Side-chain replacements in a nanobody directed at peptidyl-tRNA hydrolase

The surface of eukaryotic peptidyl-tRNA hydrolase that this nanobody covers is made of β-strands, an adjoining loop and parts of the neighbouring helices. It mixes aromatic and aliphatic side chains with charged ones.

The target sequence is: MQENTIVQYILINKEILDKKWPLGSIIAQACHACIAVIAENIDDQIVKEYISAEKINNMHKIILKVDDSNELKKLSSVLDKESLKYKIWIEYPENVLSAVAIKPYYKDTVKDYFKKYQLLRKL

The starting nanobody sequence is: QLQLVESGGGLVQAGGSLRLSCTASGSADLMGWFRQGPGKEREFVAVIRLRFGNTYYVDSVKGRFTISRDNAKNTLYLQMNSLKSEDTAVYYCAAYGTSGEFKEYWGKGTRVTVSS

Predicted complex (target, then binder):
Amino acid sequence: MQENTIVQYILINKEILDKKWPLGSIIAQACHACIAVIAENIDDQIVKEYISAEKINNMHKIILKVDDSNELKKLSSVLDKESLKYKIWIEYPENVLSAVAIKPYYKDTVKDYFKKYQLLRKL
Amino acid sequence: QLQLVESGGGLVQAGGSLRLSCTASGSADLMGWFRQGPGKEREFVAVIRLRFGNTYYVDSVKGRFTISRDNAKNTLYLQMNSLKSEDTAVYYCAAYGTSGEFKEYWGKGTRVTVSS
Repeated sequence: MQENTIVQYILINKEILDKKWPLGSIIAQACHACIAVIAENIDDQIVKEYISAEKINNMHKIILKVDDSNELKKLSSVLDKESLKYKIWIEYPENVLSAVAIKPYYKDTVKDYFKKYQLLRKL
Repeated sequence: QLQLVESGGGLVQAGGSLRLSCTASGSADLMGWFRQGPGKEREFVAVIRLRFGNTYYVDSVKGRFTISRDNAKNTLYLQMNSLKSEDTAVYYCAAYGTSGEFKEYWGKGTRVTVSS
């Protein structure tokens, strides 16, 4: 039996990186989206496992970047079509889609949807 | 489908006040006001996150405009005080769903004209 890693994908809109938002503000966007999608899906079995006492120290996340708001919206359409749960964060007053967080899933079931996006390696 | 209906626009003297209303046919995660002045792009004015009541304003209206909601009626208000000629615009109510399916909903707009 092969163990599957539960992972949470988070994508940061490159717009806030290019505009050189303060580092804390950028990190907060990911936190907002991440917590919101967990809270909105708190009864989901995979979410319960991901945040369980047994797994809480192994909450793997993959943080990617998406080129702009149009690409973020295209991703959301794909996620909707595939019935994947996610949360887009809109930051104010800038009115920008700053981040999207996907509900935790087993990595092998979802990784192909995210292969085209680059890892966020530098801020 | 979410419908948004604005009301309360009109002609007002500079320094005066006006209250805009927006009635929603259903629920949303966020509601707010945007405006489009003559020859300008639509710009953000104010938003409220409906679950927790947090509000945000563009700097040019801070201290003069107040966004609020009626708990019973899915009605959003914008109280506009100390109006200036640069506040002249068509004001649009907007609502957003931000989980599951991303959707933007817009009203038809209500015109506010501030005369000097």

Residues are numbered sequentially along each chain, without an antibody numbering scheme. All structures and effects described here come from comparing computed predictions, and none is measured. Each mutant is made from the best design so far, called the working design, and is judged against it.

The replacement p.Thr98Arg, in the binder's third complementarity-determining region (CDR3), is expected to leave binding essentially unchanged. The nanobody cannot be placed reliably on the target with either the small, polar threonine or the long, positive arginine, so there are no contacts to compare. The starting sequence remains the working design.

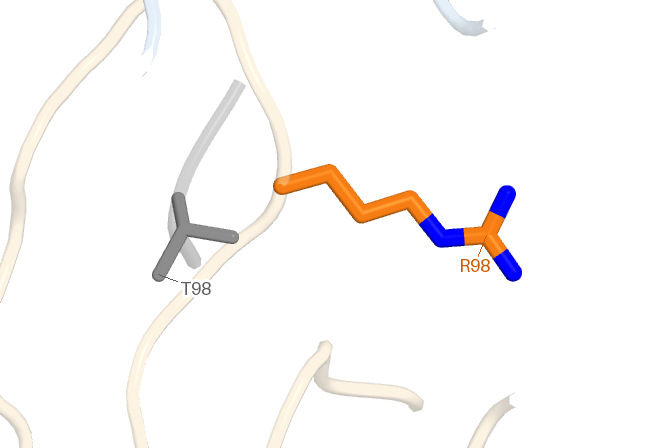
The site of p.Thr98Arg, with the old binder laid onto the new pose, shows the old side chain in gray and the new one in orange, while target residues, otherwise blue, are too distant to be drawn. Dashes in these pictures mark polar contacts in a single prediction; the text goes by what most predictions agree on, which may be fewer bonds.

With p.Leu30Asp, in CDR1, the nanobody is expected to be a much stronger binder. Where the leucine version has no dependable placement, the mutant settles onto the target, with its Asp30 lying against target Tyr92 and forming a hydrogen bond to it. A carboxylate can accept a hydrogen bond from a tyrosine hydroxyl, which leucine cannot do, and this may help to fix the binder's orientation. The mutant becomes the working design.

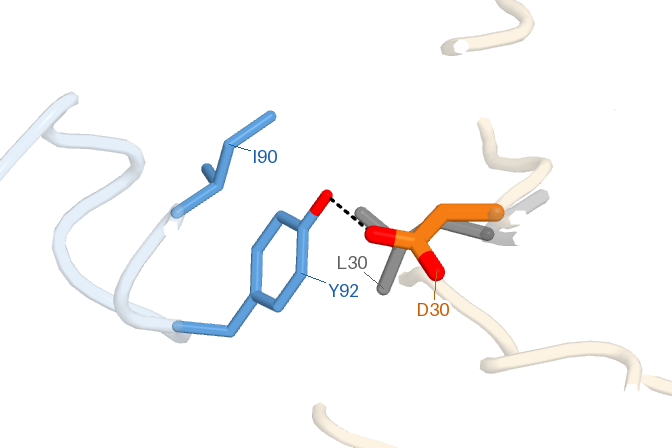
The replacement p.Leu30Asp is shown beside target Ile90 and Tyr92.

A mutant combining p.Arg51Phe in CDR2 with p.Glu101Asn and p.Phe102Tyr in CDR3 is expected to be a stronger binder. Binder Arg51 has no lasting contact, whereas Phe51 rests on Ala39 and Glu40 in a target helix. Binder Glu101 presses a negative charge against target Asp80, while the neutral Asn101 avoids that pairing and makes backbone hydrogen bonds with target Asp80 and Tyr86. Binder Tyr102 sits against target Lys73, Ile88 and Leu97 as the phenylalanine does, though without its backbone hydrogen bond to Tyr86. Added packing and relief of repulsion are both plausible causes, but their shares cannot be separated. All three replacements are carried forward.

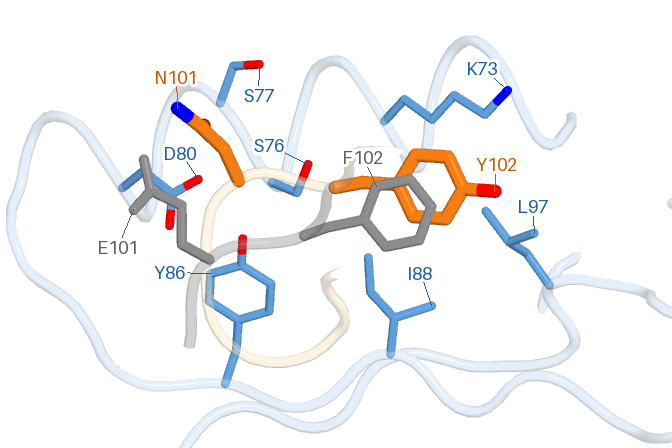
The replacements p.Phe102Tyr and p.Glu101Asn are shown with target Lys73, Ser76, Ser77, Asp80, Tyr86, Ile88 and Leu97.

Introducing p.Gly97Arg into CDR3 is also expected to give a stronger binder. Neither glycine nor arginine touches the target consistently, and the change elsewhere, an approach of binder Asp29 to the similarly charged target Glu40, would ordinarily be unfavourable. The contacts therefore do not explain the gain, although replacing a flexible glycine might steady the loop. Arg97 joins the working design.

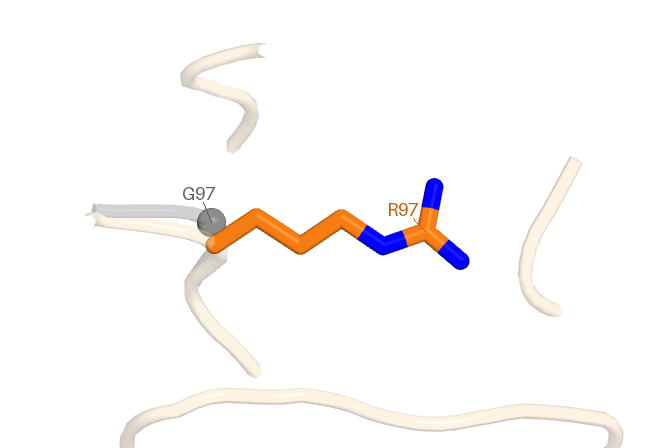
The replacement p.Gly97Arg is shown with no target residue near enough to be drawn.

The p.Asp30Glu mutant is expected to be neither a stronger nor a weaker binder. The longer Glu30 keeps the hydrogen bond to target Tyr92 and reaches target Lys87 to form a salt bridge, but it no longer lies against the tyrosine. Binder Asp29 also ceases to sit near target Glu40. These gains and losses appear to cancel, suggesting that either acid can serve here. The working design keeps Asp30.

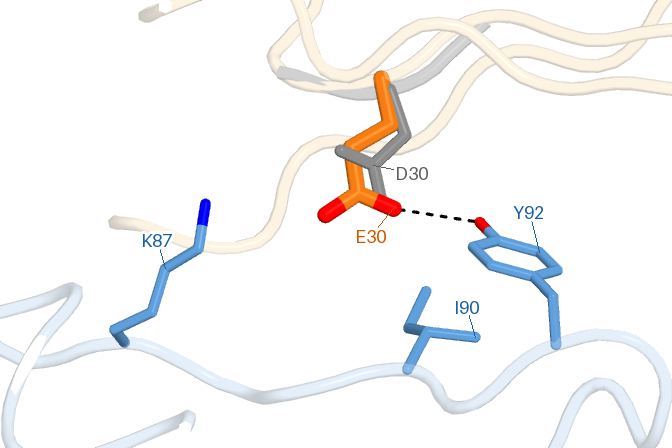
Target Lys87, Ile90 and Tyr92 are drawn around p.Asp30Glu.

Reversing the charge at the same position, with p.Asp30Arg, is expected to make a much weaker binder. Asp30 has its hydrogen bond and packing with target Tyr92, but with arginine the whole nanobody loses its well-defined placement. Arginine cannot stand in for a hydrogen-bond acceptor, and its charge may be unwelcome within reach of target Lys87. The replacement is discarded.

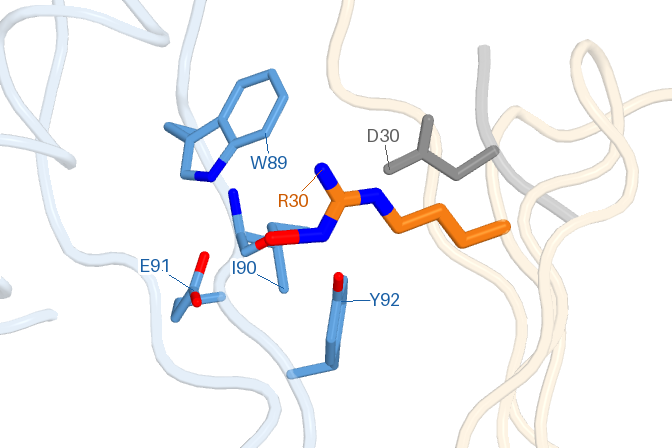
The replacement p.Asp30Arg is shown with target Trp89, Ile90, Glu91 and Tyr92.

At the neighbouring CDR1 position, p.Asp29Trp is expected to yield a weaker binder. It removes the negative charge near target Glu40, but the tryptophan finds no stable partner. Meanwhile, binder Phe51 loses its packing with target Glu40, and binder Thr98 its packing with target Ile88. The bulky ring may disturb the adjacent loops, so that removing an apparent repulsion costs more than it saves. Asp29 stays.

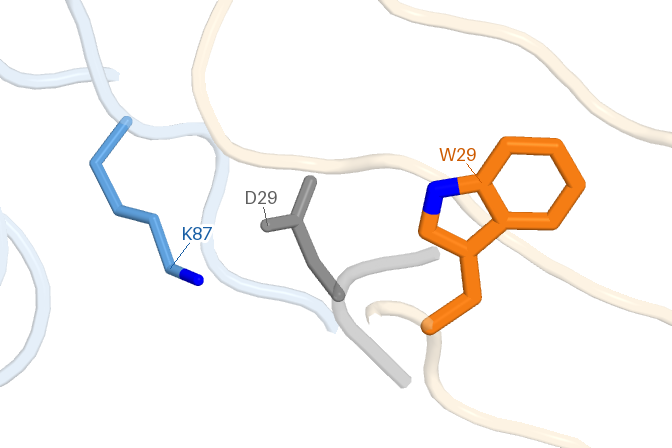
The replacement p.Asp29Trp is shown near target Lys87.

Together, p.Asp30Glu in CDR1 and p.Ser99Arg and p.Glu104Tyr in CDR3 are expected to produce a much weaker binder. In the working design, Asp30 engages target Tyr92, Ser99 hydrogen-bonds to target Glu40 and Lys87, and Glu104 forms a salt bridge with target Lys73. The mutant has no trustworthy bound arrangement. Because p.Asp30Glu is tolerated alone, suspicion falls on the CDR3 replacements, one putting a large cation beside a lysine and the other removing an acid from a salt bridge. Their effects are not resolved here, and none of the three is retained.

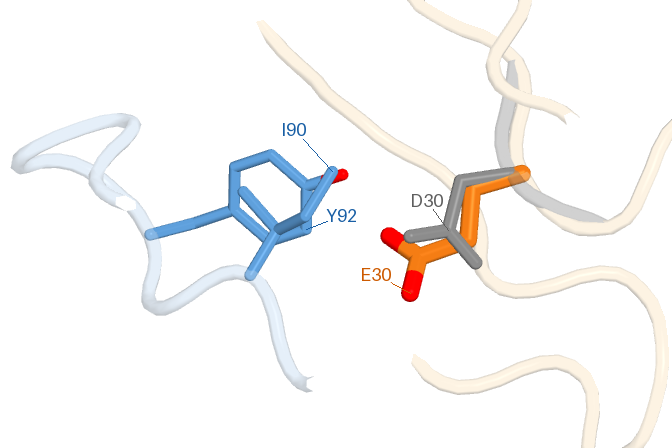
The p.Asp30Glu site of this mutant, laid onto the earlier design's pose, is shown with target Ile90 and Tyr92.

A much weaker binder is expected from p.Ser99Trp. The serine's hydrogen bonds to target Glu40 and Lys87 give way to simple packing against Glu40. Binder Phe51 and Thr98 also lose their packing with target Glu40 and Ile88, respectively, and binder Asp29 is no longer near Glu40. A small hydroxyl can both donate and accept hydrogen bonds, which suits a site between an acid and a lysine, whereas an indole probably forces the surfaces apart. The working design is unchanged.

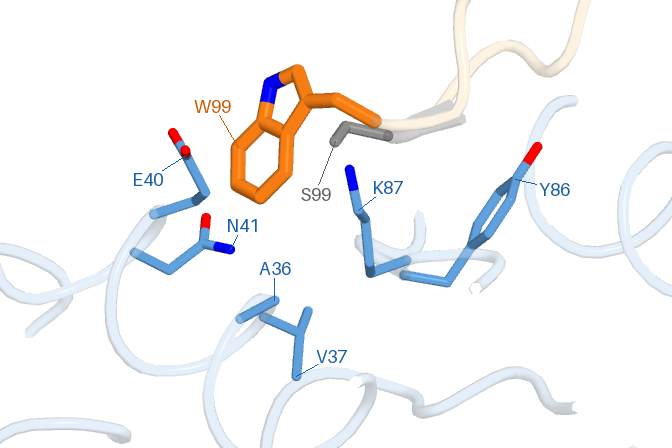
Target Ala36, Val37, Glu40, Asn41, Tyr86 and Lys87 are drawn around p.Ser99Trp.

In CDR2, p.Arg49Tyr is expected to make the nanobody a weaker binder. Arg49 lies along target Trp89 and Tyr92 and hydrogen-bonds to the backbone of target Ile90. Tyrosine preserves the contact with the aromatic residues but lacks the backbone bond, and new packing between binder Tyr96 and target Tyr92 does not make up the difference. The arginine's guanidinium group thus seems to supply a polar anchor that a ring does not, and Arg49 is kept.

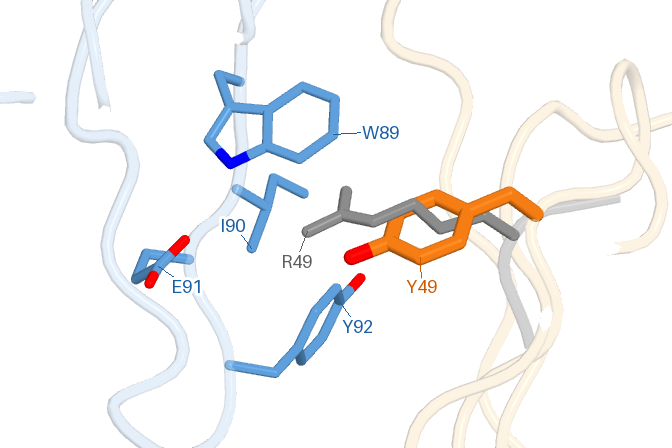
The replacement p.Arg49Tyr is shown with target Trp89, Ile90, Glu91 and Tyr92.

The mutant carrying p.Ser99Gln is expected to be a weaker binder. Although glutamine is polar, it merely rests against target Glu40 and does not reproduce the serine's hydrogen bonds to Glu40 and Lys87. Binder Phe51 and Asp29 also draw away from Glu40. Polarity alone appears insufficient, probably because the longer side chain carries its amide beyond the point where these partners meet. Ser99 remains in place.

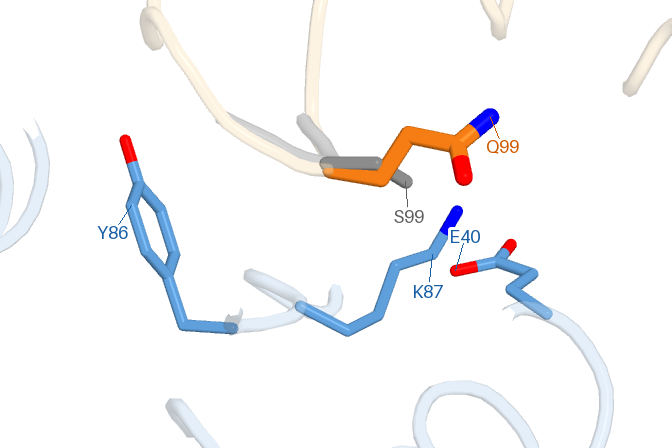
The replacement p.Ser99Gln is shown beside target Glu40, Tyr86 and Lys87.

Combining p.Arg49Tyr, p.Ser99Thr and p.Asn101Gly is expected to give a much weaker binder. Binder Tyr49 again contacts target Trp89 and Tyr92 without bonding to the Ile90 backbone. Thr99, despite its hydroxyl, only leans on target Lys87 and loses the serine's hydrogen bonds. Gly101 retains the backbone bond with target Tyr86 but not that with Asp80, and binder Asp29 leaves the vicinity of target Glu40. The loss exceeds that of p.Arg49Tyr alone, which suggests a further cost from one or both CDR3 replacements. The combination is set aside.

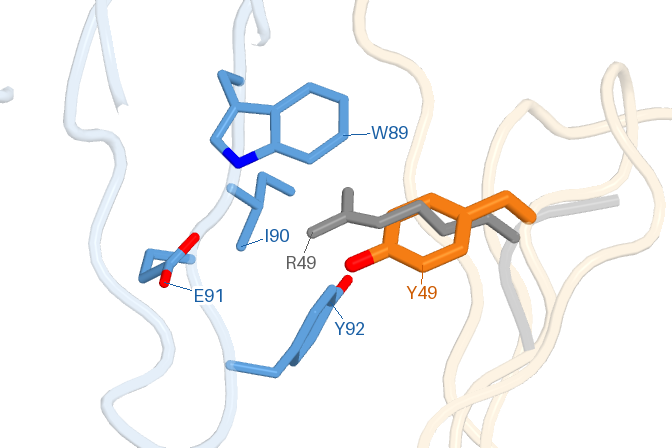
The p.Arg49Tyr site of the combined mutant is shown with target Trp89, Ile90, Glu91 and Tyr92.

With p.Arg49Val, the design is expected to be a much weaker binder. The short, branched valine only grazes target Tyr92, giving up both the arginine's packing against Trp89 and Tyr92 and its bond to the Ile90 backbone. Since tyrosine keeps the packing and suffers less, reaching this aromatic patch probably matters in addition to the hydrogen bond. Valine is not adopted.

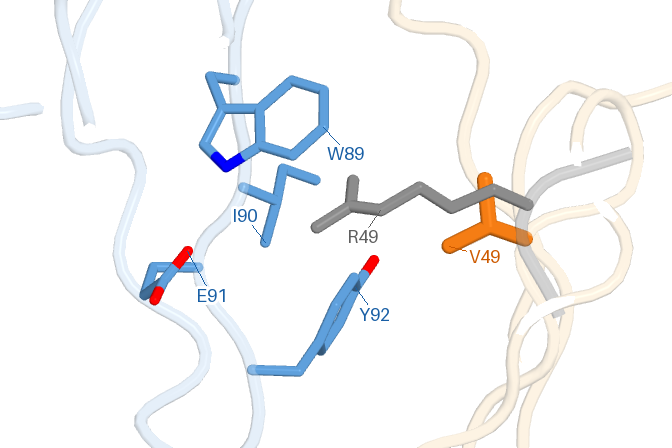
Target Trp89, Ile90, Glu91 and Tyr92 are drawn around p.Arg49Val.

The CDR3 replacement p.Asn101Tyr is expected to result in a weaker binder. In place of the asparagine's backbone hydrogen bonds with target Asp80 and Tyr86, the tyrosine makes only glancing contact with them. Elsewhere, binder Phe44 gains packing with target Asn95, and binder Thr98 a backbone bond to target Lys87. However, binder Tyr96 loses its hydrogen bond to Asn95, and binder Phe51 and Asp29 withdraw from target Glu40. The large ring seems to shift how the nanobody sits, and the working design keeps Asn101.

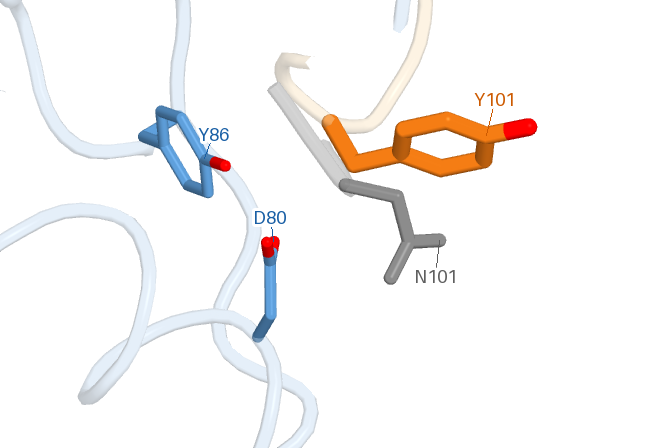
The replacement p.Asn101Tyr is shown beside target Asp80 and Tyr86.

The p.Asp30Phe mutant is expected to be a much weaker binder. Without the aspartate that bonds to and rests on target Tyr92, the nanobody's position again becomes uncertain. Phenylalanine could in principle stack against a tyrosine, but like leucine and arginine it has no side-chain acceptor for a hydrogen bond. The pattern points to a need for the carboxylate shared by aspartate and glutamate, and Asp30 is retained.

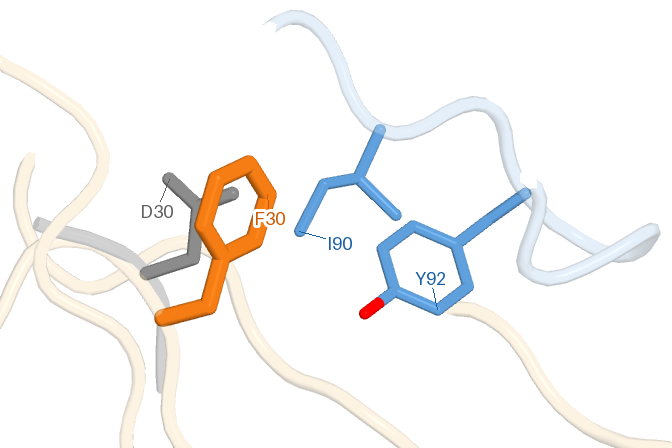
The replacement p.Asp30Phe is shown with target Ile90 and Tyr92.

In CDR2, p.Asn54Gly is expected to make the nanobody a stronger binder. Neither residue has a persistent contact with the target, so the interface offers no direct explanation. Glycine allows a wide range of backbone angles and might ease the turn next to binder Phe51 and Phe52, but this is conjecture. The mutant becomes the working design.

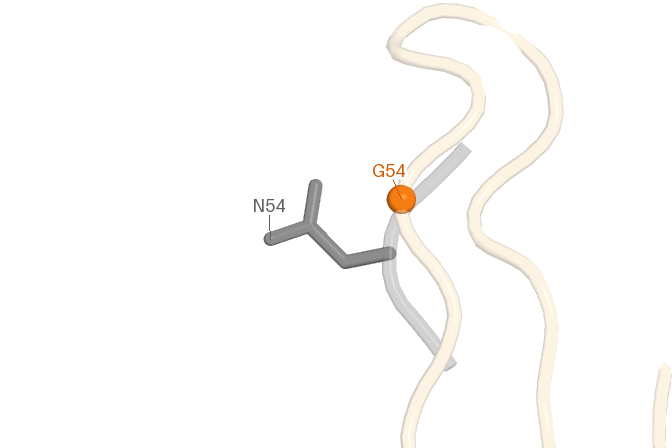
The replacement p.Asn54Gly is shown with no target residue close enough to appear.

A weaker binder is expected from p.Arg49Met. Methionine still lies against target Trp89, but it lacks the arginine's contact with Tyr92 and its bond to the Ile90 backbone. Binder Asp30 also loses its packing with Tyr92, while binder Phe52 gains contact with target Glu40. Like tyrosine, methionine appears long enough to recover some of the packing without replacing the polar anchor. Arg49 stays.

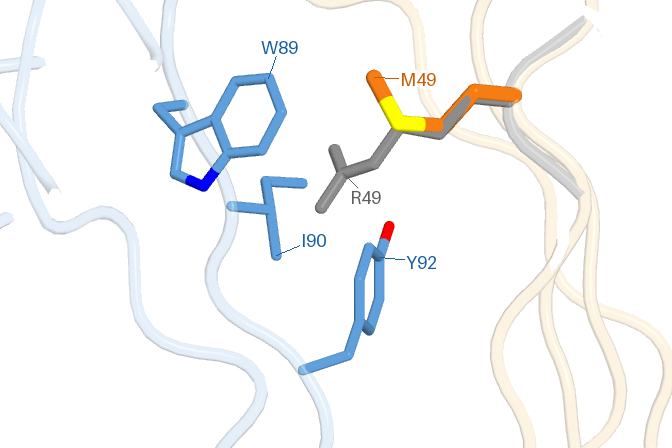
Target Trp89, Ile90 and Tyr92 are drawn around p.Arg49Met.

The best design overall carries p.Leu30Asp, p.Arg51Phe, p.Asn54Gly, p.Gly97Arg, p.Glu101Asn and p.Phe102Tyr. It is expected to be a much stronger binder than the starting nanobody, and its interface is predicted with confidence.

Its sequence is: QLQLVESGGGLVQAGGSLRLSCTASGSADDMGWFRQGPGKEREFVAVIRLFFGGTYYVDSVKGRFTISRDNAKNTLYLQMNSLKSEDTAVYYCAAYRTSGNYKEYWGKGTRVTVSS

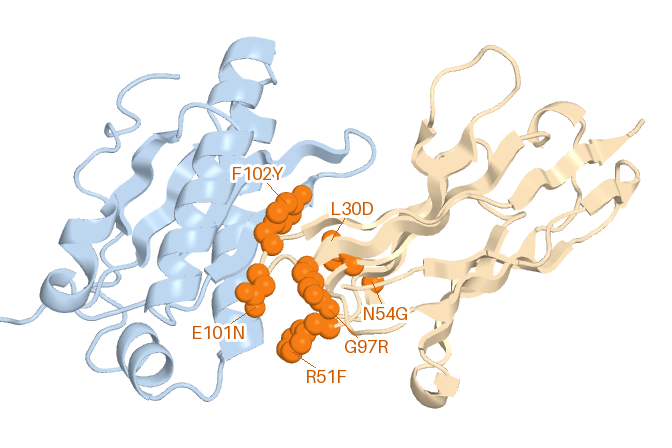
The whole final complex is shown with the target in pale blue, the binder in pale orange and the side chains that differ from the start as orange spheres.

The predictions favour a binder that surrounds target Tyr92 and follows the strand leading to it. Binder position 30 calls for an acid that hydrogen-bonds to this tyrosine, and position 49 for an arginine that lies across target Trp89 and Tyr92 while bonding to the Ile90 backbone. Binder Phe44, Val47 and Tyr56 complete the packing around Tyr92, although they are not varied here. In CDR3, Tyr96 and Thr98 meet the target strands, position 99 favours a small serine between target Glu40 and Lys87, and a compact, neutral asparagine suits position 101 beside target Asp80 and Tyr86. Binder Phe51 and Phe52 provide aromatic cover for the helix around target Ala39, and Tyr102 does so for target Lys73, Ile88 and Leu97. Binder Arg97 and Gly54 are favoured without any steady contact. The predictions argue against hydrophobic or positive residues at binder position 30, side chains at 49 that forfeit the backbone bond (especially short ones), enlargement of Ser99, and bulky rings at 29 or 101.